Interviewer: The target is a DUF1643 domain-containing protein from Synechococcaceae: MPHTRFGAQFSPCGLYRWTLHRAWDPARPRLLFIGLNPSRADAERNDPTLRRLTGFAQTWGFGCLEVVNLFGRCSASPAVLRRCSDPIGPDNDHWLRQGLARLQPQAGDALWLGWGNGGVWRQRDQQVLALLAAKLPADLPLWAIGLTASGQPRHPLYAPAAAQPLLLQHPGAVLRLATR

The starting minibinder is: HHHHHRSRAELEREMREDLAALEGAIEDFLLDMKDEMAADDEEDGEENAAEMLEGFLAYLPDWLEWFLKKYFGLV

Backbone model:
Amino acid sequence: MPHTRFGAQFSPCGLYRWTLHRAWDPARPRLLFIGLNPSRADAERNDPTLRRLTGFAQTWGFGCLEVVNLFGRCSASPAVLRRCSDPIGPDNDHWLRQGLARLQPQAGDALWLGWGNGGVWRQRDQQVLALLAAKLPADLPLWAIGLTASGQPRHPLYAPAAAQPLLLQHPGAVLRLATR
Amino acid sequence: HHHHHRSRAELEREMREDLAALEGAIEDFLLDMKDEMAADDEEDGEENAAEMLEGFLAYLPDWLEWFLKKYFGLV
Repeated sequence: MPHTRFGAQFSPCGLYRWTLHRAWDPARPRLLFIGLNPSRADAERNDPTLRRLTGFAQTWGFGCLEVVNLFGRCSASPAVLRRCSDPIGPDNDHWLRQGLARLQPQAGDALWLGWGNGGVWRQRDQQVLALLAAKLPADLPLWAIGLTASGQPRHPLYAPAAAQPLLLQHPGAVLRLATR
Repeated sequence: HHHHHRSRAELEREMREDLAALEGAIEDFLLDMKDEMAADDEEDGEENAAEMLEGFLAYLPDWLEWFLKKYFGLV
């Protein structure tokens, strides 16, 4: 039985988590998830949030999950995050770009968005959508569990276990479900 | 050396951080729920809200079990 591999990259000060990854089947595609912000500074394999994301990725047929975020600052609460002088962090966009660069559409890789309505704060959703519009290959699937009424990608933490990903159009100024 | 064992202070800090993370998840859930309850299409909003609630109610017991195991050795 091969090991599930874990890893994470933190800032030297430990206040930011740039990326977290988990791999369990190298024969299956990679899934990149973009969330709101890390809630913890370390990579814990039994974390219920990570277990939930991994469960979805496994059910959907992926063998690797990487997590990046709109904001890199590890935060105890939204109030603490809002009081941080630099909630994004100096290297967060670099790690977003690196995660995107690893995705190969021909291998079945995909991008999964789930930052919720909180992503509108400081227009961070717009900054990352612009980055995706510039960098995401046109044939790479873009998924979300759903869109909120305000058009933000739903956070998967409160989605039913049987939830299926919905395909989105290639990103523009707003997110839209793909036509059949 | 603190690297081999967590001090009482380190465990208390980690516990506070984990509790604050749950608070954050609740706040995010309520923000998104408020949006669904205000949706122009009331039928879609009610269906989406029910799905979100189902998911969150499944998450909370898992979180509690993990928290109790981590800090109290229970279960």

Designer: All structures and binding outcomes here are computed, not measured.

Interviewer: What would you expect the binder swaps Glu51 to Arg and Trp63 to Tyr, both in helix 2, to do to binding?

Designer: Probably nothing, so the parent sequence stays. Tyr63 rests against the target's Pro48 as tryptophan does, suggesting either ring serves. Arg51 only grazes the target's Pro160, which the glutamate lies against.

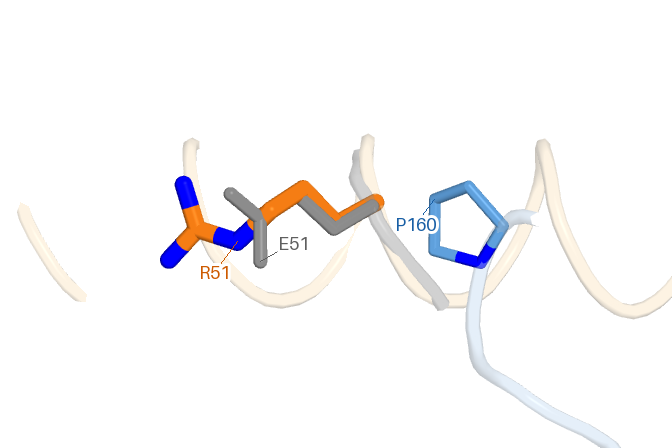
Glu51 to Arg beside Pro160, with the old side chain gray, the new one orange and target residues blue. The close-ups each come from a single predicted structure, whose polar contacts are dashed; only those that persist from model to model count as bonds in the text.

Interviewer: Say what Glu14 to Tyr and Glu36 to Tyr, in helix 1, do to the interaction.

Designer: They are predicted to loosen it, leaving no reliable pose. Glu14 hardly reaches the target, but Glu36 forms a salt bridge with its Arg154 and hydrogen-bonds to its Ala149 backbone. Losing that charge may matter.

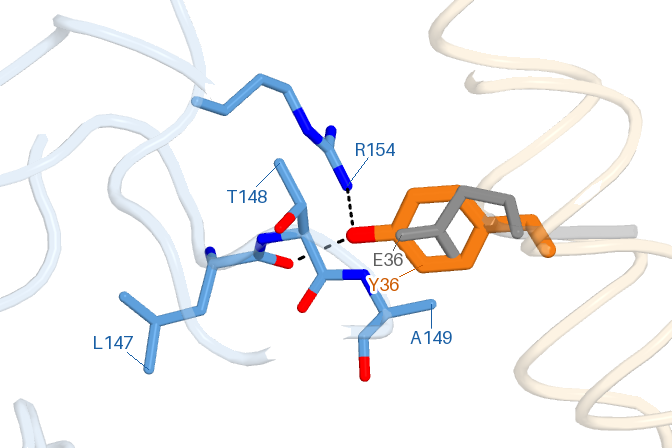
Glu36 to Tyr near the target's Ala149 and Arg154.

Interviewer: What's the verdict on Glu27 to Gln in helix 1 and Glu54 to Asp in helix 2?

Designer: Unfavorable: far weaker predicted binding, with an uncertain pose. Glu27 skims the target's Pro78 and Glu54 leans on its Pro160. Such modest contacts don't explain the drop.

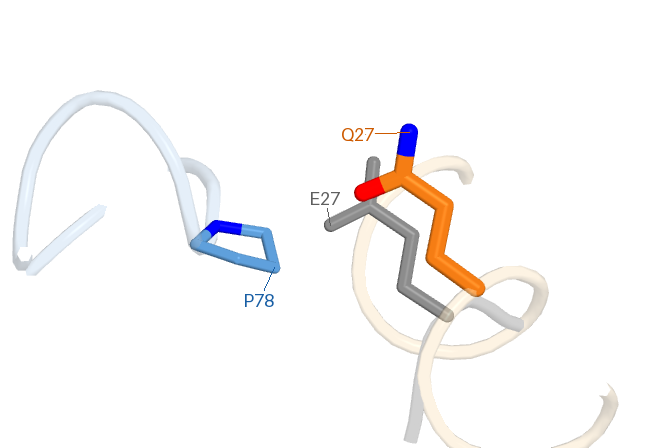
Glu27 to Gln beside the target's Pro78.

Interviewer: Does the candidate with Glu17 to Val and Glu36 to Gln, in helix 1, outperform the parent sequence?

Designer: No, it is predicted to underperform badly and has no dependable placement. Glu17 has no lasting target contact to lose. Gln36 keeps glutamate's shape but lacks the charge that pairs with the target's Arg154, a possible cause.

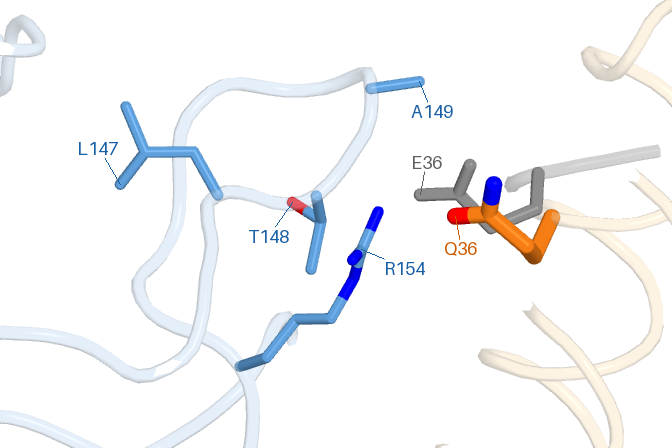
Glu36 to Gln, overlaid on the parent sequence's pose, near the target's Ala149 and Arg154.

Interviewer: Would Glu51 to Gln and Met52 to Phe, in helix 2, make the binder better?

Designer: Probably not; it looks worse, and its position is unresolved. The original residues lie against the target's Pro160 and Tyr158, respectively. A rigid ring may fit less readily than flexible methionine, though either swap could be responsible.

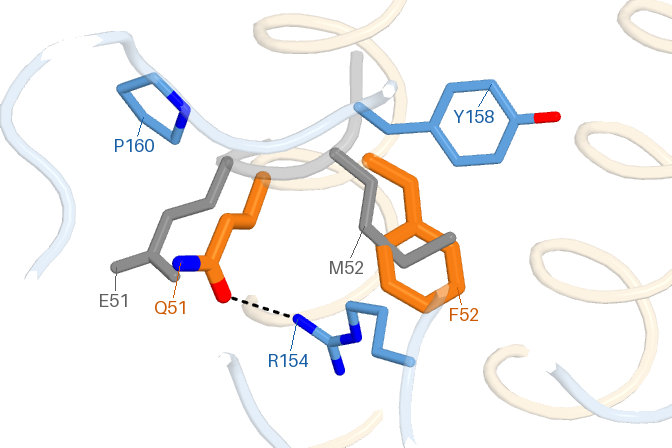
Met52 to Phe and Glu51 to Gln near the target's Arg154, Tyr158 and Pro160.

Interviewer: Do Asp32 to Gly and Asp35 to Tyr, in helix 1, strengthen binding?

Designer: No, predicted binding gets much weaker, without a convincing pose. Asp32 hydrogen-bonds to the target's Asn117 and Tyr158, and Asp35 to its Asn117, Ala149 and Ser150. Glycine has no side chain and tyrosine is bulky, so this network probably unravels.

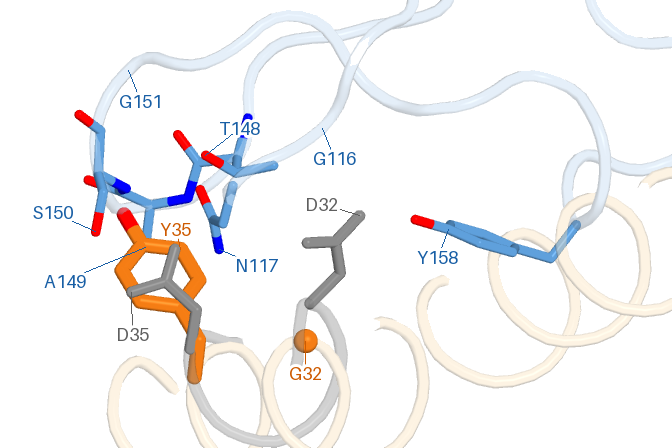
Asp35 to Tyr and Asp32 to Gly, overlaid on the parent sequence's pose, near the target's Asn117, Ser150 and Tyr158.

Interviewer: What do you expect from Asp18 to Tyr in helix 1 and Asn48 to Asp in helix 2?

Designer: Probably much weaker binding, with no trustworthy pose. Asn48 sits against the target's Arg154, where an acid might seem welcome, but Tyr18 cannot reproduce aspartate's salt bridge with the target's Arg40.

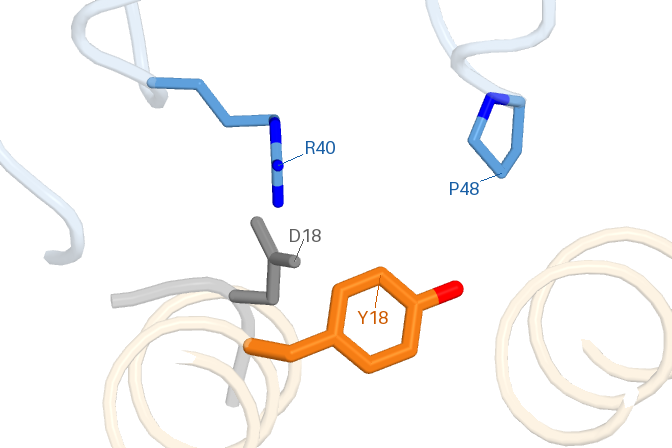
Asp18 to Tyr near the target's Arg40 and Pro48.

Interviewer: What do Asp18 to Trp in helix 1 and Phe56 to Tyr in helix 2 do to the interaction?

Designer: They are predicted to loosen it greatly, leaving the placement uncertain. The charge facing the target's Arg40 goes again, while the ring against its Tyr158 gains a hydroxyl that may be awkward to bury.

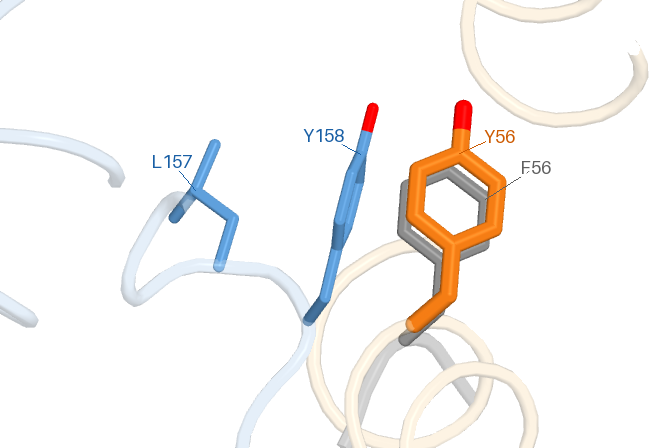
Phe56 to Tyr beside the target's Leu157 and Tyr158.

Interviewer: What's the verdict on Glu14 to Trp and Glu36 to His, in helix 1?

Designer: Unfavorable: weaker predicted binding. Trp14 settles against the target's Arg40, and His36 hydrogen-bonds to its Arg154. The binder's Asp32 takes over the salt bridge to that arginine but loses side-chain hydrogen bonds with the target's Asn117 and Tyr158, apparently a poor trade.

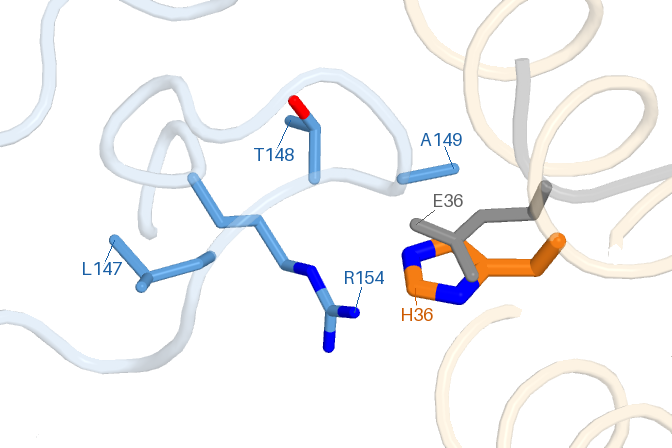
Glu36 to His near the target's Ala149 and Arg154.

Interviewer: Does the candidate with Tyr59 to Phe and Pro61 to Glu, in helix 2, outperform the parent sequence?

Designer: Yes, it is predicted to outperform, and becomes the parent sequence. Phe59 keeps tyrosine's contacts with the target's Pro48 and Leu157, a nonpolar patch that may prefer no hydroxyl. Position 61 has no stable target contact either way, but removing proline could steady the helix. Either might explain the gain.

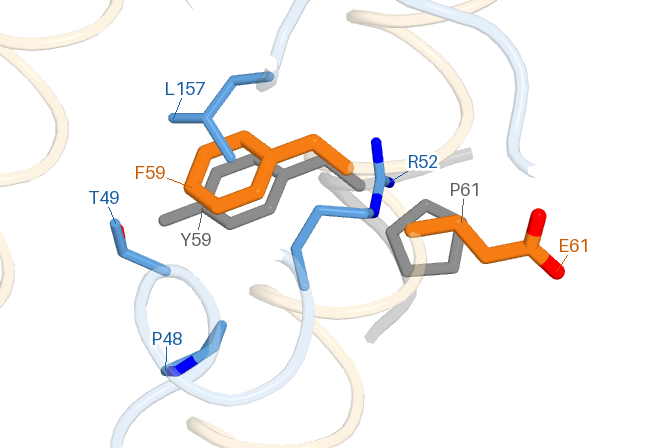
Tyr59 to Phe and Pro61 to Glu, with the target's Pro48, Arg52 and Leu157.

Interviewer: Would Asp32 to Tyr and Glu36 to Ile, in helix 1, improve the binder?

Designer: Probably not; it looks far worse and has no reliable pose. The acids that engage the target's Asn117 and Arg154 both give way to uncharged, greasier residues, which seem ill suited to these polar partners.

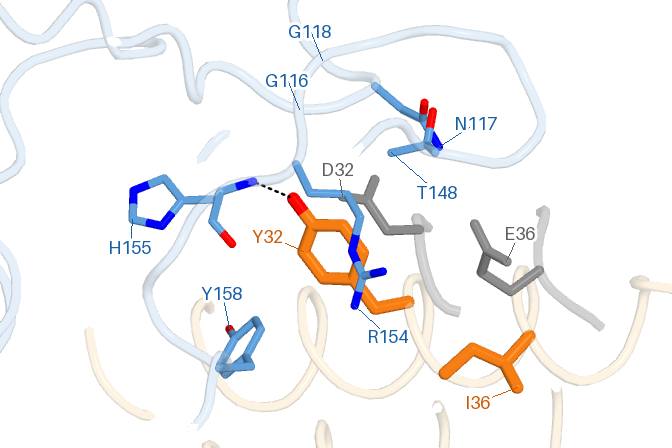
Asp32 to Tyr and Glu36 to Ile near the target's Asn117, Arg154 and Tyr158.

Interviewer: Do Glu14 to His in helix 1 and Asp62 to Phe in helix 2 strengthen binding?

Designer: No, predicted binding gets far weaker. His14 loses a faint contact with the target's Arg40 and Arg45. Phe62 lies against the target's Arg52 but cannot keep aspartate's salt bridge to it, plausibly the larger cost.

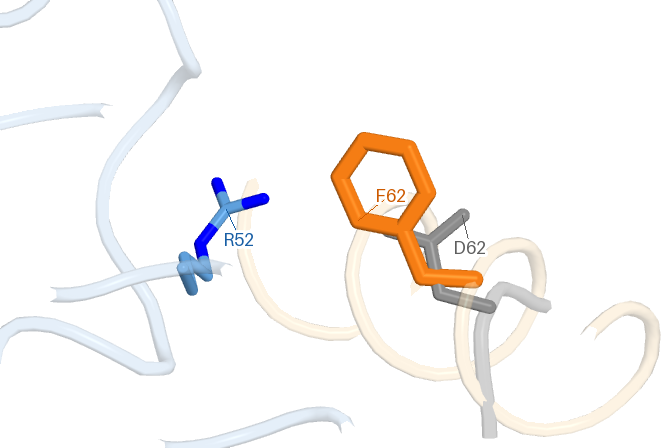
Asp62 to Phe beside the target's Arg52.

Interviewer: What would you expect from Arg6 to Glu, in a loop, and Glu14 to Leu in helix 1?

Designer: Probably weaker binding. Glu6 removes a positive charge near the target's Arg45, and Leu14 still brushes its Arg40, so local contacts explain little. Farther along, the binder's Leu31 and Asp32 lose contacts with the target's Asn117.

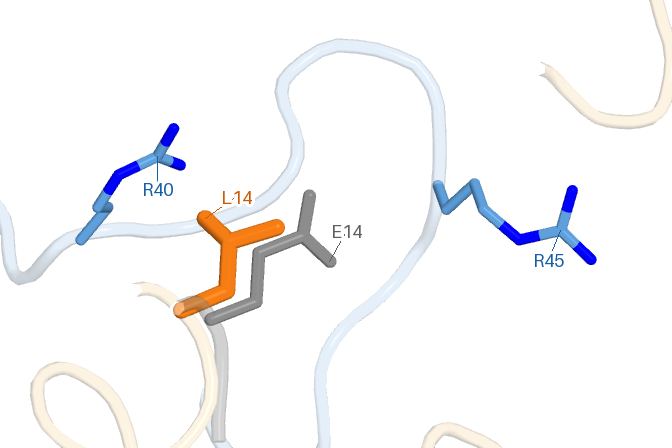
Glu14 to Leu near the target's Arg40 and Arg45.

Interviewer: Say what Phe29 to Ile and Leu31 to Gly, in helix 1, do to the interaction.

Designer: They loosen it sharply in the prediction. Ile29 still meets the target's Tyr158, but without Phe29's backbone hydrogen bond. Gly31 gives up leucine's contact with the target's Asn117 and may destabilize the helix; neighboring Asp32 also loses some hold on that asparagine.

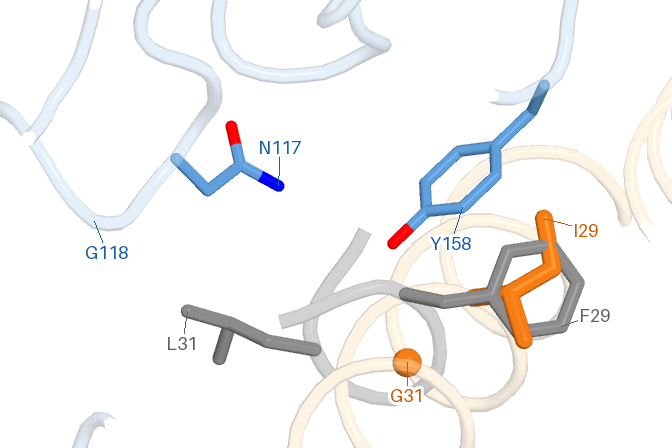
Phe29 to Ile and Leu31 to Gly near the target's Asn117 and Tyr158.

Interviewer: What's the verdict on Ala20 to Glu and Asp28 to Leu, in helix 1?

Designer: Favorable: stronger predicted binding, so both enter the parent sequence. Glu20 keeps alanine's contact with the target's Ala76. Where Asp28 scarcely reaches the target, leucine nestles against its Leu36 and Pro78, a plausible hydrophobic gain. The binder's Glu27 also picks up a salt bridge with the target's Arg82.

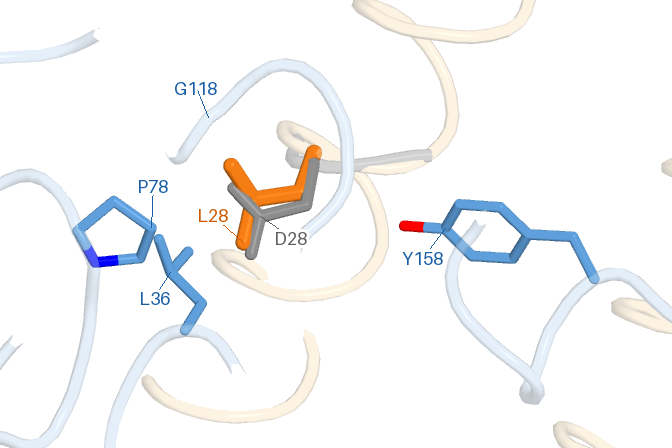
Asp28 to Leu near the target's Leu36, Pro78 and Tyr158.

Interviewer: Does the candidate with Glu17 to Asp and Asp32 to His, in helix 1, outperform the parent sequence?

Designer: No, it is predicted to fall far short. Asp17 keeps the salt bridge Glu17 now makes with the target's Arg40, though the binder's Asp18 loses its own. His32 still touches the target's Tyr158 but drops the hydrogen bonds to its Asn117, again suggesting that aspartate suits this spot.

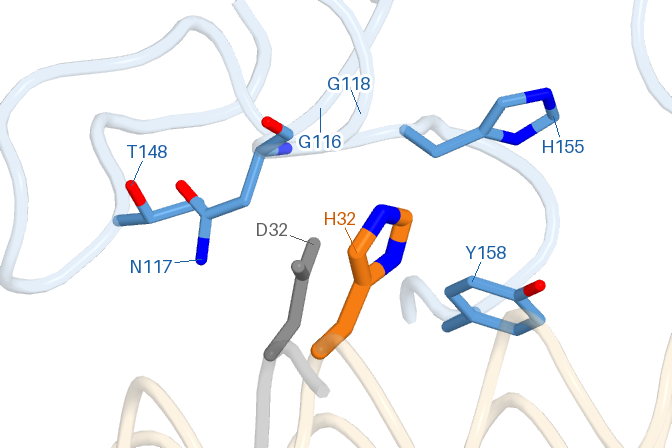
Asp32 to His near the target's Asn117 and Tyr158.

Interviewer: Would Ala25 to His in helix 1 and Gly45 to Ser in helix 2 make the binder better?

Designer: Probably, yes, and both are kept. Ala25 grazes the target's Tyr158; histidine also brushes its Thr49 and Leu157. Position 45 has no persistent target contact, though serine may firm up the helix. The contacts don't clearly explain the gain.

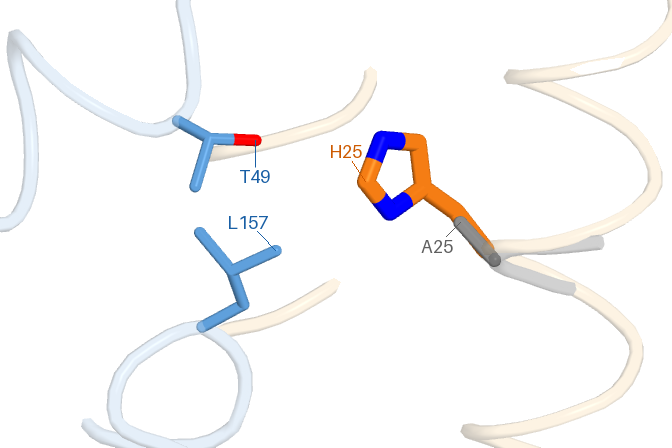
Ala25 to His near the target's Thr49 and Leu157.

Interviewer: Which design comes out best?

Designer: This last candidate, predicted to bind far better than the start, with a confidently modelled interface. It carries Ala20 to Glu, Ala25 to His, Asp28 to Leu, Gly45 to Ser, Tyr59 to Phe and Pro61 to Glu: HHHHHRSRAELEREMREDLEALEGHIELFLLDMKDEMAADDEEDSEENAAEMLEGFLAFLEDWLEWFLKKYFGLV

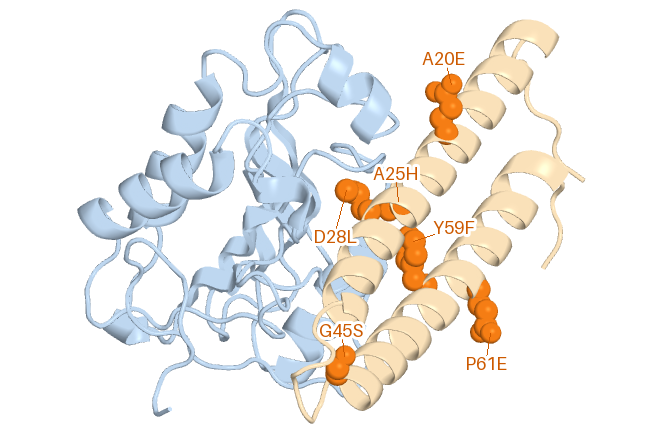
The final complex, with the target pale blue, the binder pale orange and changed side chains as orange spheres.

Interviewer: What does this target want from a binder?

Designer: The predictions favor acids facing its polar and basic residues: the binder's Asp32 and Asp35 at the target's Asn117 and Ser150, Glu36 at its Arg154, Glu17 and Asp18 at its Arg40, and Glu27 at its Arg82.

They also favor nonpolar side chains beside those anchors: the binder's Leu28 on the target's Leu36 and Pro78, Leu31 on its Asn117, Phe29, Met52 and Phe56 around its Tyr158, and Phe59, Trp63 and Trp66 around its Pro48.

They argue against replacing the binder's acids at 14, 18, 32, 35, 36 and 62 with uncharged residues, and perhaps against glycine or proline within its helices. Because the swaps come in pairs, each single-position preference remains an inference.